The target is SecB, a protein-export chaperone from Marinobacter nauticus.

Target sequence: MAENQQAAGNENQNQPQFALQRIYVKDLSFESPNSPLVFQEQWKPQVNLDLNTSHNKISDNQYEVVLSLTVTAKVGEKVAYIVEIQQGGVFMISGIEGPQLGQMLGAYCPTILFPYAREAIDGIVNKGSFPALMLAPVNFDAIYAQALKRKQEEAAGEAKEEQTH

The binder is a nanobody, and each chain is numbered sequentially, with no antibody scheme.

Starting sequence: EVQLVESGGGVVQPGRSLRLSCAASGFTISDYPIHWVRQAPGKGLEWIGNILLFGFELYNPSLKSLVTISRDDSTNTLYLQMNSLRAEDTAIYYCARDRPPYAFNMGDIAYWGKGTLVTVSS

Modelled complex:
């Protein structure tokens, strides 16, 4: 098989690159405040998921992205468990800037991290003697778009307040 | 065998639109980052954009308003929609496969199509 094309050169512009360099748990906590009595209840939990993402630049082309999840399971009025995780990753991203970089850091990277966070949550929930938690896939692109829209609306509101003195 | 075959090129008048296709075989197109790249006569390669896993799209900022990349998983085909074509858009257009699952590096692409020529002229 012939190859060959020369790679897109540096002559005219920076070439885009993306890689996951490291993945790790930054923080993981599990609380089962009503064990063992909660095990006497019929297992019909109401599960709440709180989700947050953040990122910071490490070096010229390296970013840490952190996916933070909090899962609370309740049976009736009792908390069965609370799980918190900060799932981190180091990403190399170059040749990408502006709004597209924001989308990569705010949506694409968290999408990559989520299965790892889900596996860690499922593992620790099992260690608490609770049935497996099957978190549904999350649409981070939609969450990011909503977060960006709220930020833009807040900026517009602040501009109006400043104009009124 | 991994193959990428571009089609849809030809002569087109300035201001018109054109859609290119890239038919993939030997792999599932949604499992890899796939790029569109072009080379104008006498010029180096210019990255147009890509589509990544999970359907994320990235574009060369200078071309973003003029192009759209899409993918049809049922036919294993990648598309490049180009609008408001100009003479400077005359080039050979290539699709190219990057590494799974999520990484990409334009400097180290292993699989390229043969290219399809687009000529924009009155």
């Amino acid at each position: 098989m012939a190859e060959n094309q020369q790679a897109a050169g540096n002559e005219n512009q920076n070439q885009p690159q993306f890689a996951l360099q490291r993945i790790y748990v930054k923080d993981l906590s599990f609380e089962s405040p009503n064990s063992p009595l909660v095990f006497q209840e019929q297992w019909k939990p109401q599960v709440n998921l709180d989700l947050n993402t953040s990122h910071n630049k490490i070096s010229d082309n390296q970013y840490e992205v952190v996916l933070s999840l909090t899962v609370t399971a309740k049976v009736g009025e009792k908390v069965a468990y609370i799980v918190e995780i900060q799932q981190g990753g180091v990403f190399m991203i170059s040749g990408i800037e502006g709004p597209q970089l924001g989308q990569m850091l705010g949506a694409y990277c968290p999408t990559i991290l989520f299965p790892y966070a889900r596996e860690a949550i499922d593992g620790i929930v099992n260690k608490g003697s609770f049935p497996a938690l099957m978190l549904a896939p999350v649409n981070f692109d939609a969450i990011y778009a909503q977060a960006l829209k709220r930020k833009q609306e807040e900026a517009a509101g602040e501009a109006k307040e400043e104009q009124t003195h | 065998e991994v193959q990428l075959v571009e089609s849809g090129g030809g002569v087109v008048q300035p201001g018109r639109s054109l859609r290119l296709s890239c038919a993939a075989s030997g792999f599932t197109i949604s499992d890899y980052p796939i790029h569109w790249v072009r080379q104008a006569p006498g010029k180096g390669l210019e990255w147009i954009g890509n589509i990544l896993l999970f359907g994320f799209e990235l574009y060369n900022p200078s071309l973003k308003s003029l192009v759209t990349i899409s993918r049809d998983d049922s036919t294993n085909t990648l598309y490049l929609q180009m609008n408001s074509l100009r003479a400077e858009d005359t080039a050979i257009y290539y699709c190219a496969r990057d590494r799974p699952p999520y990484a990409f590096n334009m400097g180290d692409i292993a699989y390229w199509g043969k290219g399809t020529l687009v000529t924009v002229s009155s």

The site on SecB combines a loop and strand, Q15 to L20, with a mostly helical surface that includes I96, Q100, M104, Y108, T111, I112 and D141. The nanobody meets it mainly through its CDR2 and CDR3 loops. All structures and binding outcomes here are predicted, not measured.

Is binding impaired by F104I with M106P? In CDR3, F104 rests against target P16, Q17, F18, I96 and M104 and pairs backbones with F18, while binder M106 touches target Q15 and P16.

Result: Yes, predicted binding is impaired. Neither new residue holds a steady contact, and the nanobody shifts. Losing the ring and constraining the backbone with proline could both contribute.

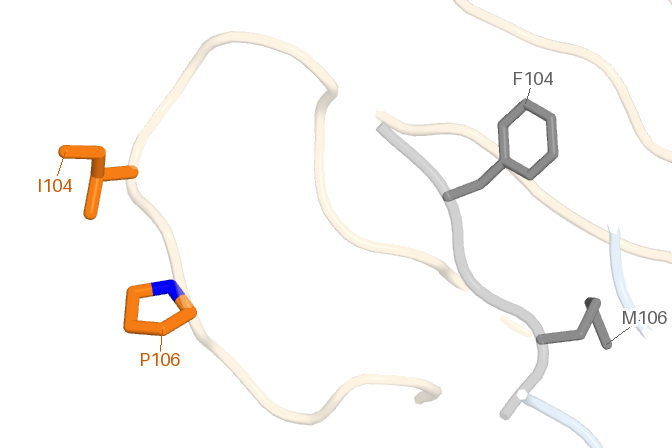
F104I and M106P, with the old binder overlaid on the new pose, old side chains gray and new ones orange; target residues, blue elsewhere, are too distant to draw. Throughout, dashed lines are the polar contacts of just the one model drawn; only those that persist from model to model count as bonds in the text.

Are L52M and Y102F tolerated without loss of affinity? Binder L52 lies against target M104 and Y108. Binder Y102 touches target L20 and I112 and has a backbone hydrogen bond to Y108.

Result: Yes, predicted affinity is about unchanged, and the start remains the working design. M52 keeps the same partners, while F102 retains only target L20. Similar side chains seem to serve similarly.

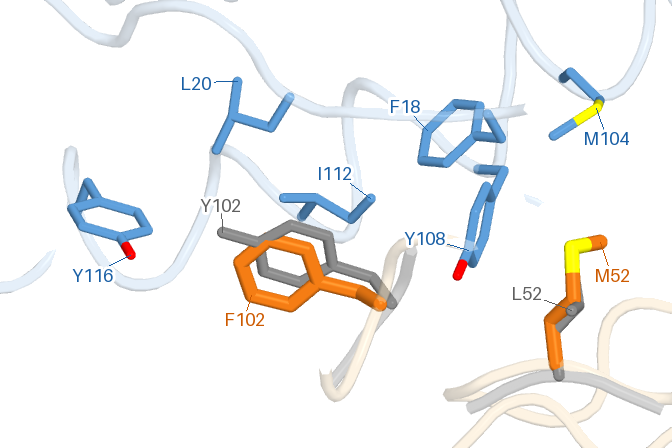
L52M and Y102F near target L20, M104, Y108 and I112.

Is binding diminished in the L52I, L58Q mutant? Both CDR2 leucines touch target M104, with L52 also reaching target Y108 and L58 target Q100.

Result: Yes, predicted binding is greatly diminished. No reliable pose emerges, so new contacts cannot be read. Altered branching or added polarity may disturb the hydrophobic cover over target M104.

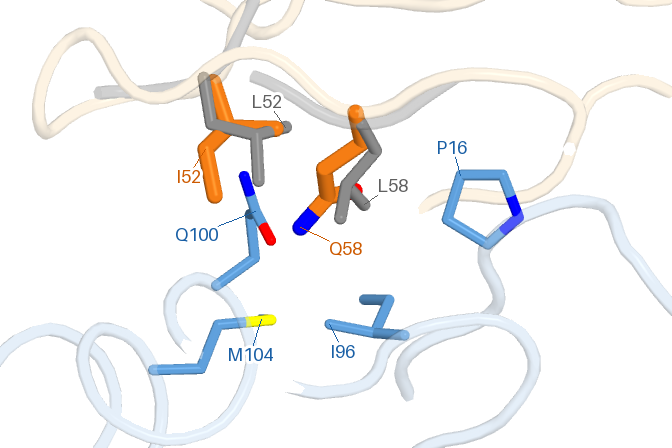
L52I and L58Q, old binder overlaid, near target I96, Q100 and M104.

Is Y102F with A103T a favourable change? Binder Y102 sits against target L20 and I112, and its neighbour A103 against target A19.

Result: Yes, slightly favourable in the prediction, and this becomes the working design. F102 keeps the tyrosine's contacts and adds packing against target F18 and Y108, while T103 stays on A19. This nonpolar patch apparently has no need of the tyrosine hydroxyl.

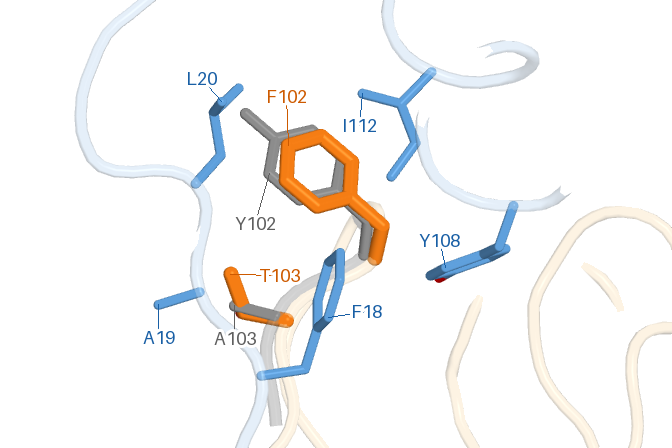
Y102F and A103T beside target F18, A19, L20, Y108 and I112.

What is the expected effect of P100E with G107S? In CDR3, P100 has no lasting target contact, and G107 makes a backbone hydrogen bond to target Q15.

Result: Binding is expected to improve, and both replacements are kept. E100 finds no steady partner, S107 only grazes target A7 and A8, and binder F102 loses its contacts with target L20 and Y108. The contacts do not explain the gain.

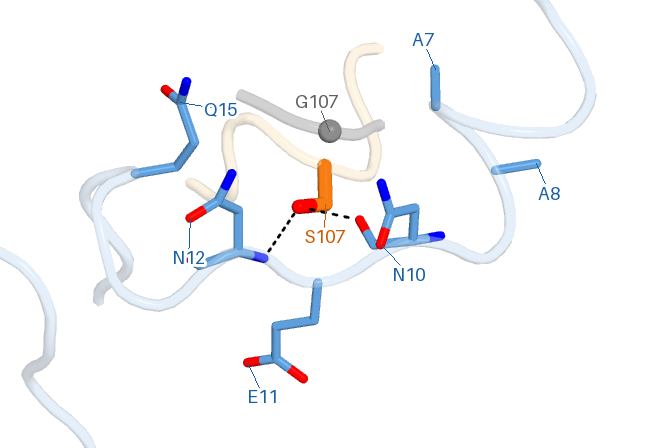
G107S near target A7, A8 and Q15.

Would swapping the working design for the F102K, N105I mutant improve it? Binder F102 now touches target I112, and N105 lies against target Q17.

Result: No, it is a large predicted setback. K102 has no steady contact, I105 pairs backbones with target F18, and the pose shifts at the cost of some CDR2 packing. A charge beside a hydrophobic patch is a plausible cause, though N105I may share the blame.

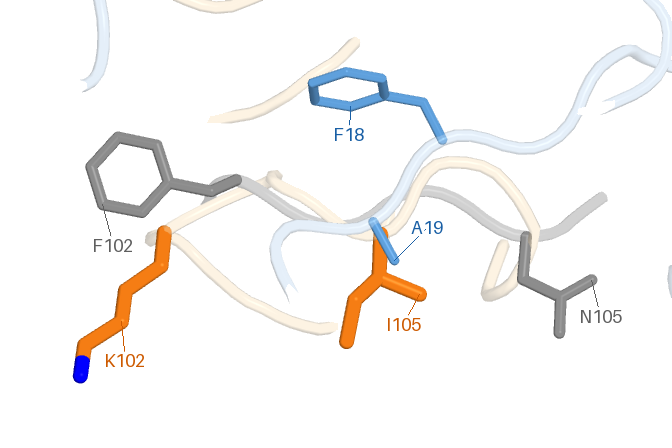
F102K and N105I, old binder overlaid, near target F18 and A19.

Is binding impaired by L58W with N105Q? Binder L58 contacts target Q100 and M104, and N105 contacts target Q17.

Result: Yes, predicted binding is severely impaired. Q105 stays on Q17, but W58 spreads onto target Q17, F18, I93 and I96. The pose moves, and binder F104 loses target I96 and M104, suggesting that the bulky tryptophan competes for its space.

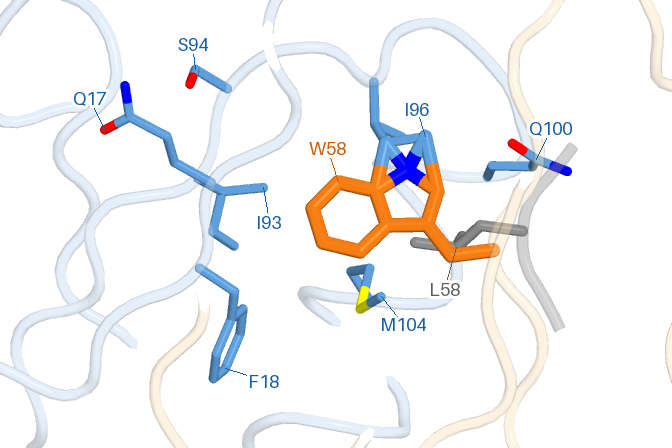
L58W among target Q17, F18, I93, I96, Q100 and M104.

Are F54L and F56Y tolerated without loss of affinity? In CDR2, F54 covers target Y108 and T111, and F56 meets target Q103, A107, Y108 and D141.

Result: No, much predicted affinity is lost. Y56 hydrogen-bonds to target T111 and D141, but L54 no longer reaches Y108, and binder L52 and F102 lose packing. The new bonds may not make up for the missing ring.

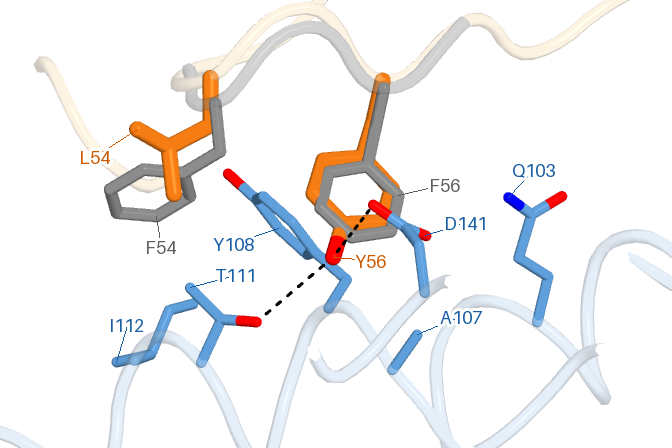
F54L and F56Y near target A107, Y108, T111 and D141.

Is binding diminished in the L52F, S107V mutant? Binder L52 rests on target M104 and Y108, while S107 brushes target A7 and A8.

Result: Yes, predicted binding falls sharply. F52 keeps the same partners and V107 touches target A7, but binder F102 loses target I112. Crowding by the larger side chains is possible, though the contacts say little about so large a drop.

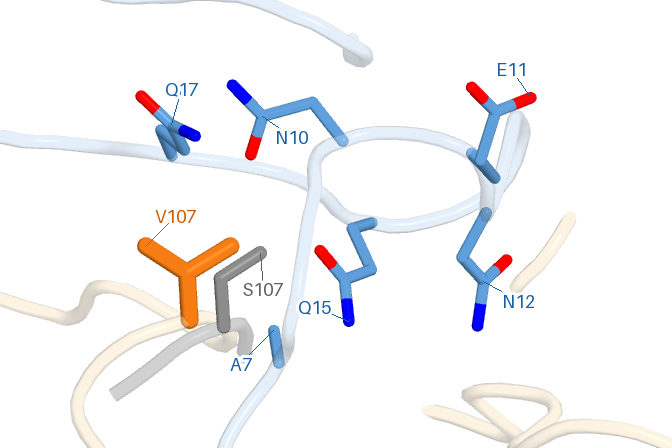
S107V near target A7, Q15 and Q17.

Is F56Y with T103V a favourable change? Binder F56 lies against target Q103, A107, Y108 and D141, and binder T103 against target A19.

Result: Yes, it is predicted to be favourable, and both join the working design. Y56 adds a hydrogen bond to target T111. V103 stays on A19, while binder F102 regains target L20 and pairs backbones with it. Valine's preference for strands may encourage that pairing, although its effect is not isolated.

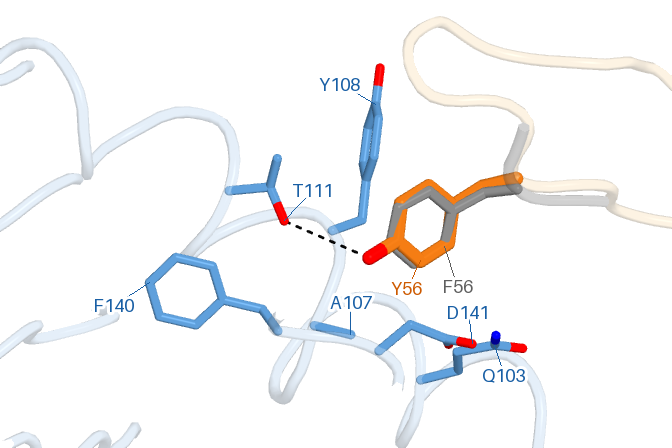
F56Y near target Q103, A107, Y108, T111 and D141.

What is the expected effect of I34M with Y56F? I34, in CDR1, has no steady target contact, while binder Y56 supplies the hydrogen bond to target T111.

Result: Essentially no effect is expected, so the working design stands. M34 stays off the target, and F56 trades the bond for packing against T111. The ring probably matters more than its hydroxyl.

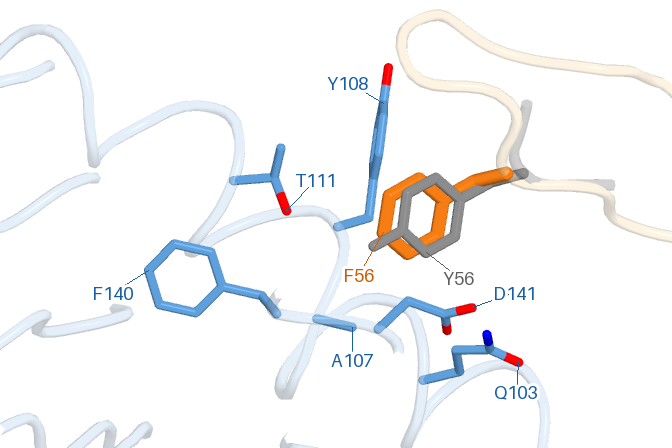
Y56F near target A107, Y108, T111 and D141.

Would moving to the Y59S, I109S mutant be an improvement? Binder Y59 has a backbone hydrogen bond to target Q100, and binder I109 has no lasting target partner.

Result: No, it is a predicted setback. S59 keeps the bond, and S109 only skims target E3. These contacts do not account for the loss; the larger residues may support the nanobody's own loops.

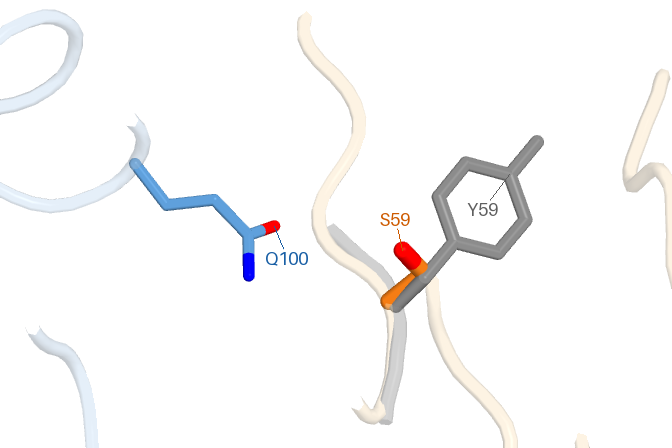
Y59S beside target Q100.

Is binding impaired by F54Y with M106Y? Binder F54 now covers target Y108, T111 and I112, and M106 touches target Q15.

Result: No, predicted binding is preserved, though neither replacement is kept. Y54 holds the same partners, presumably because the ring remains. Y106 adds target A7 and P16, including a backbone pairing with P16, while binder L52 loses target M104.

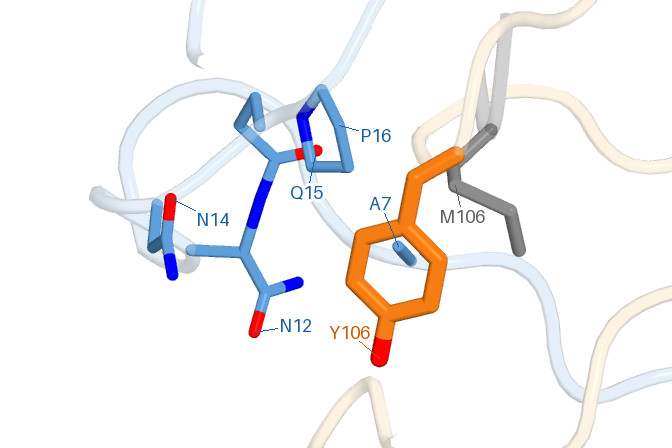
M106Y near target A7, Q15 and P16.

Are Y56F and E57T tolerated without loss of affinity? Binder Y56 lies on the helical surface, bonded to target T111, and binder E57 only grazes target Q100.

Result: Yes, and predicted affinity even improves, so both are carried forward. F56 keeps its packing without the bond, and T57 lightly touches target Q100 and Q103. Since Y56F is neutral alongside I34M, E57T is the likelier contributor, for reasons the contacts leave unclear.

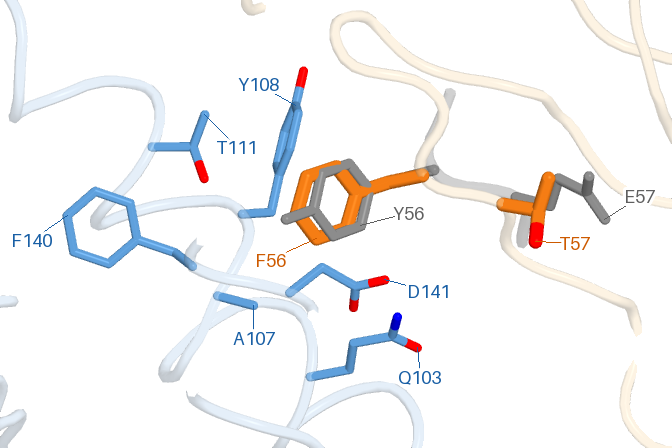
Y56F and E57T near target Q103, A107, Y108, T111 and D141.

Is binding diminished in the L53M, F54N mutant? Binder L53 brushes target Y108, while F54 covers target Y108, T111 and I112.

Result: Yes, predicted binding is greatly diminished. M53 remains peripheral, N54 keeps only target Y108, and binder F102 loses its backbone pairing with target L20. As with F54L, a smaller side chain seems unable to stand in for the ring.

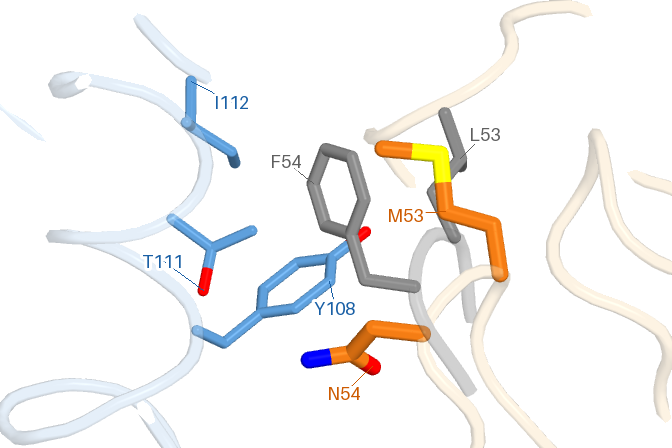
L53M and F54N near target Y108, T111 and I112.

The best design overall carries E57T, P100E, Y102F, A103V and G107S. It is predicted to bind far better than the start, with a confidently modelled interface.

Final sequence: EVQLVESGGGVVQPGRSLRLSCAASGFTISDYPIHWVRQAPGKGLEWIGNILLFGFTLYNPSLKSLVTISRDDSTNTLYLQMNSLRAEDTAIYYCARDREPFVFNMSDIAYWGKGTLVTVSS

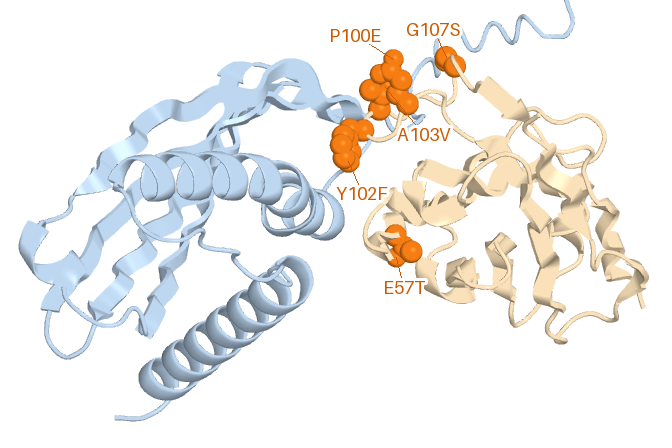
The final complex, with the target pale blue, the binder pale orange and side chains that differ from the start as orange spheres.

On SecB's helical surface, the predictions favour a hydrophobic CDR2: aromatic rings at binder 54 and 56 around target Y108, with hydroxyls optional, and leucines at 52 and 58 over target M104, with methionine also tolerated at 52. Along the target strand they favour binder F102, V103 and F104, which combine nonpolar packing with backbone bonds to target L20 and F18. Binder T57, E100 and S107 accompany predicted gains without a clear structural reason.

The predictions disfavour mutants that remove the ring at binder 54 or 104, put lysine at 102 or proline at 106, add bulk at 52 or 58, pair I52 with Q58, or shrink 59 and 109 to serine. Every replacement is tested with a partner, so each lesson about a single position remains an inference.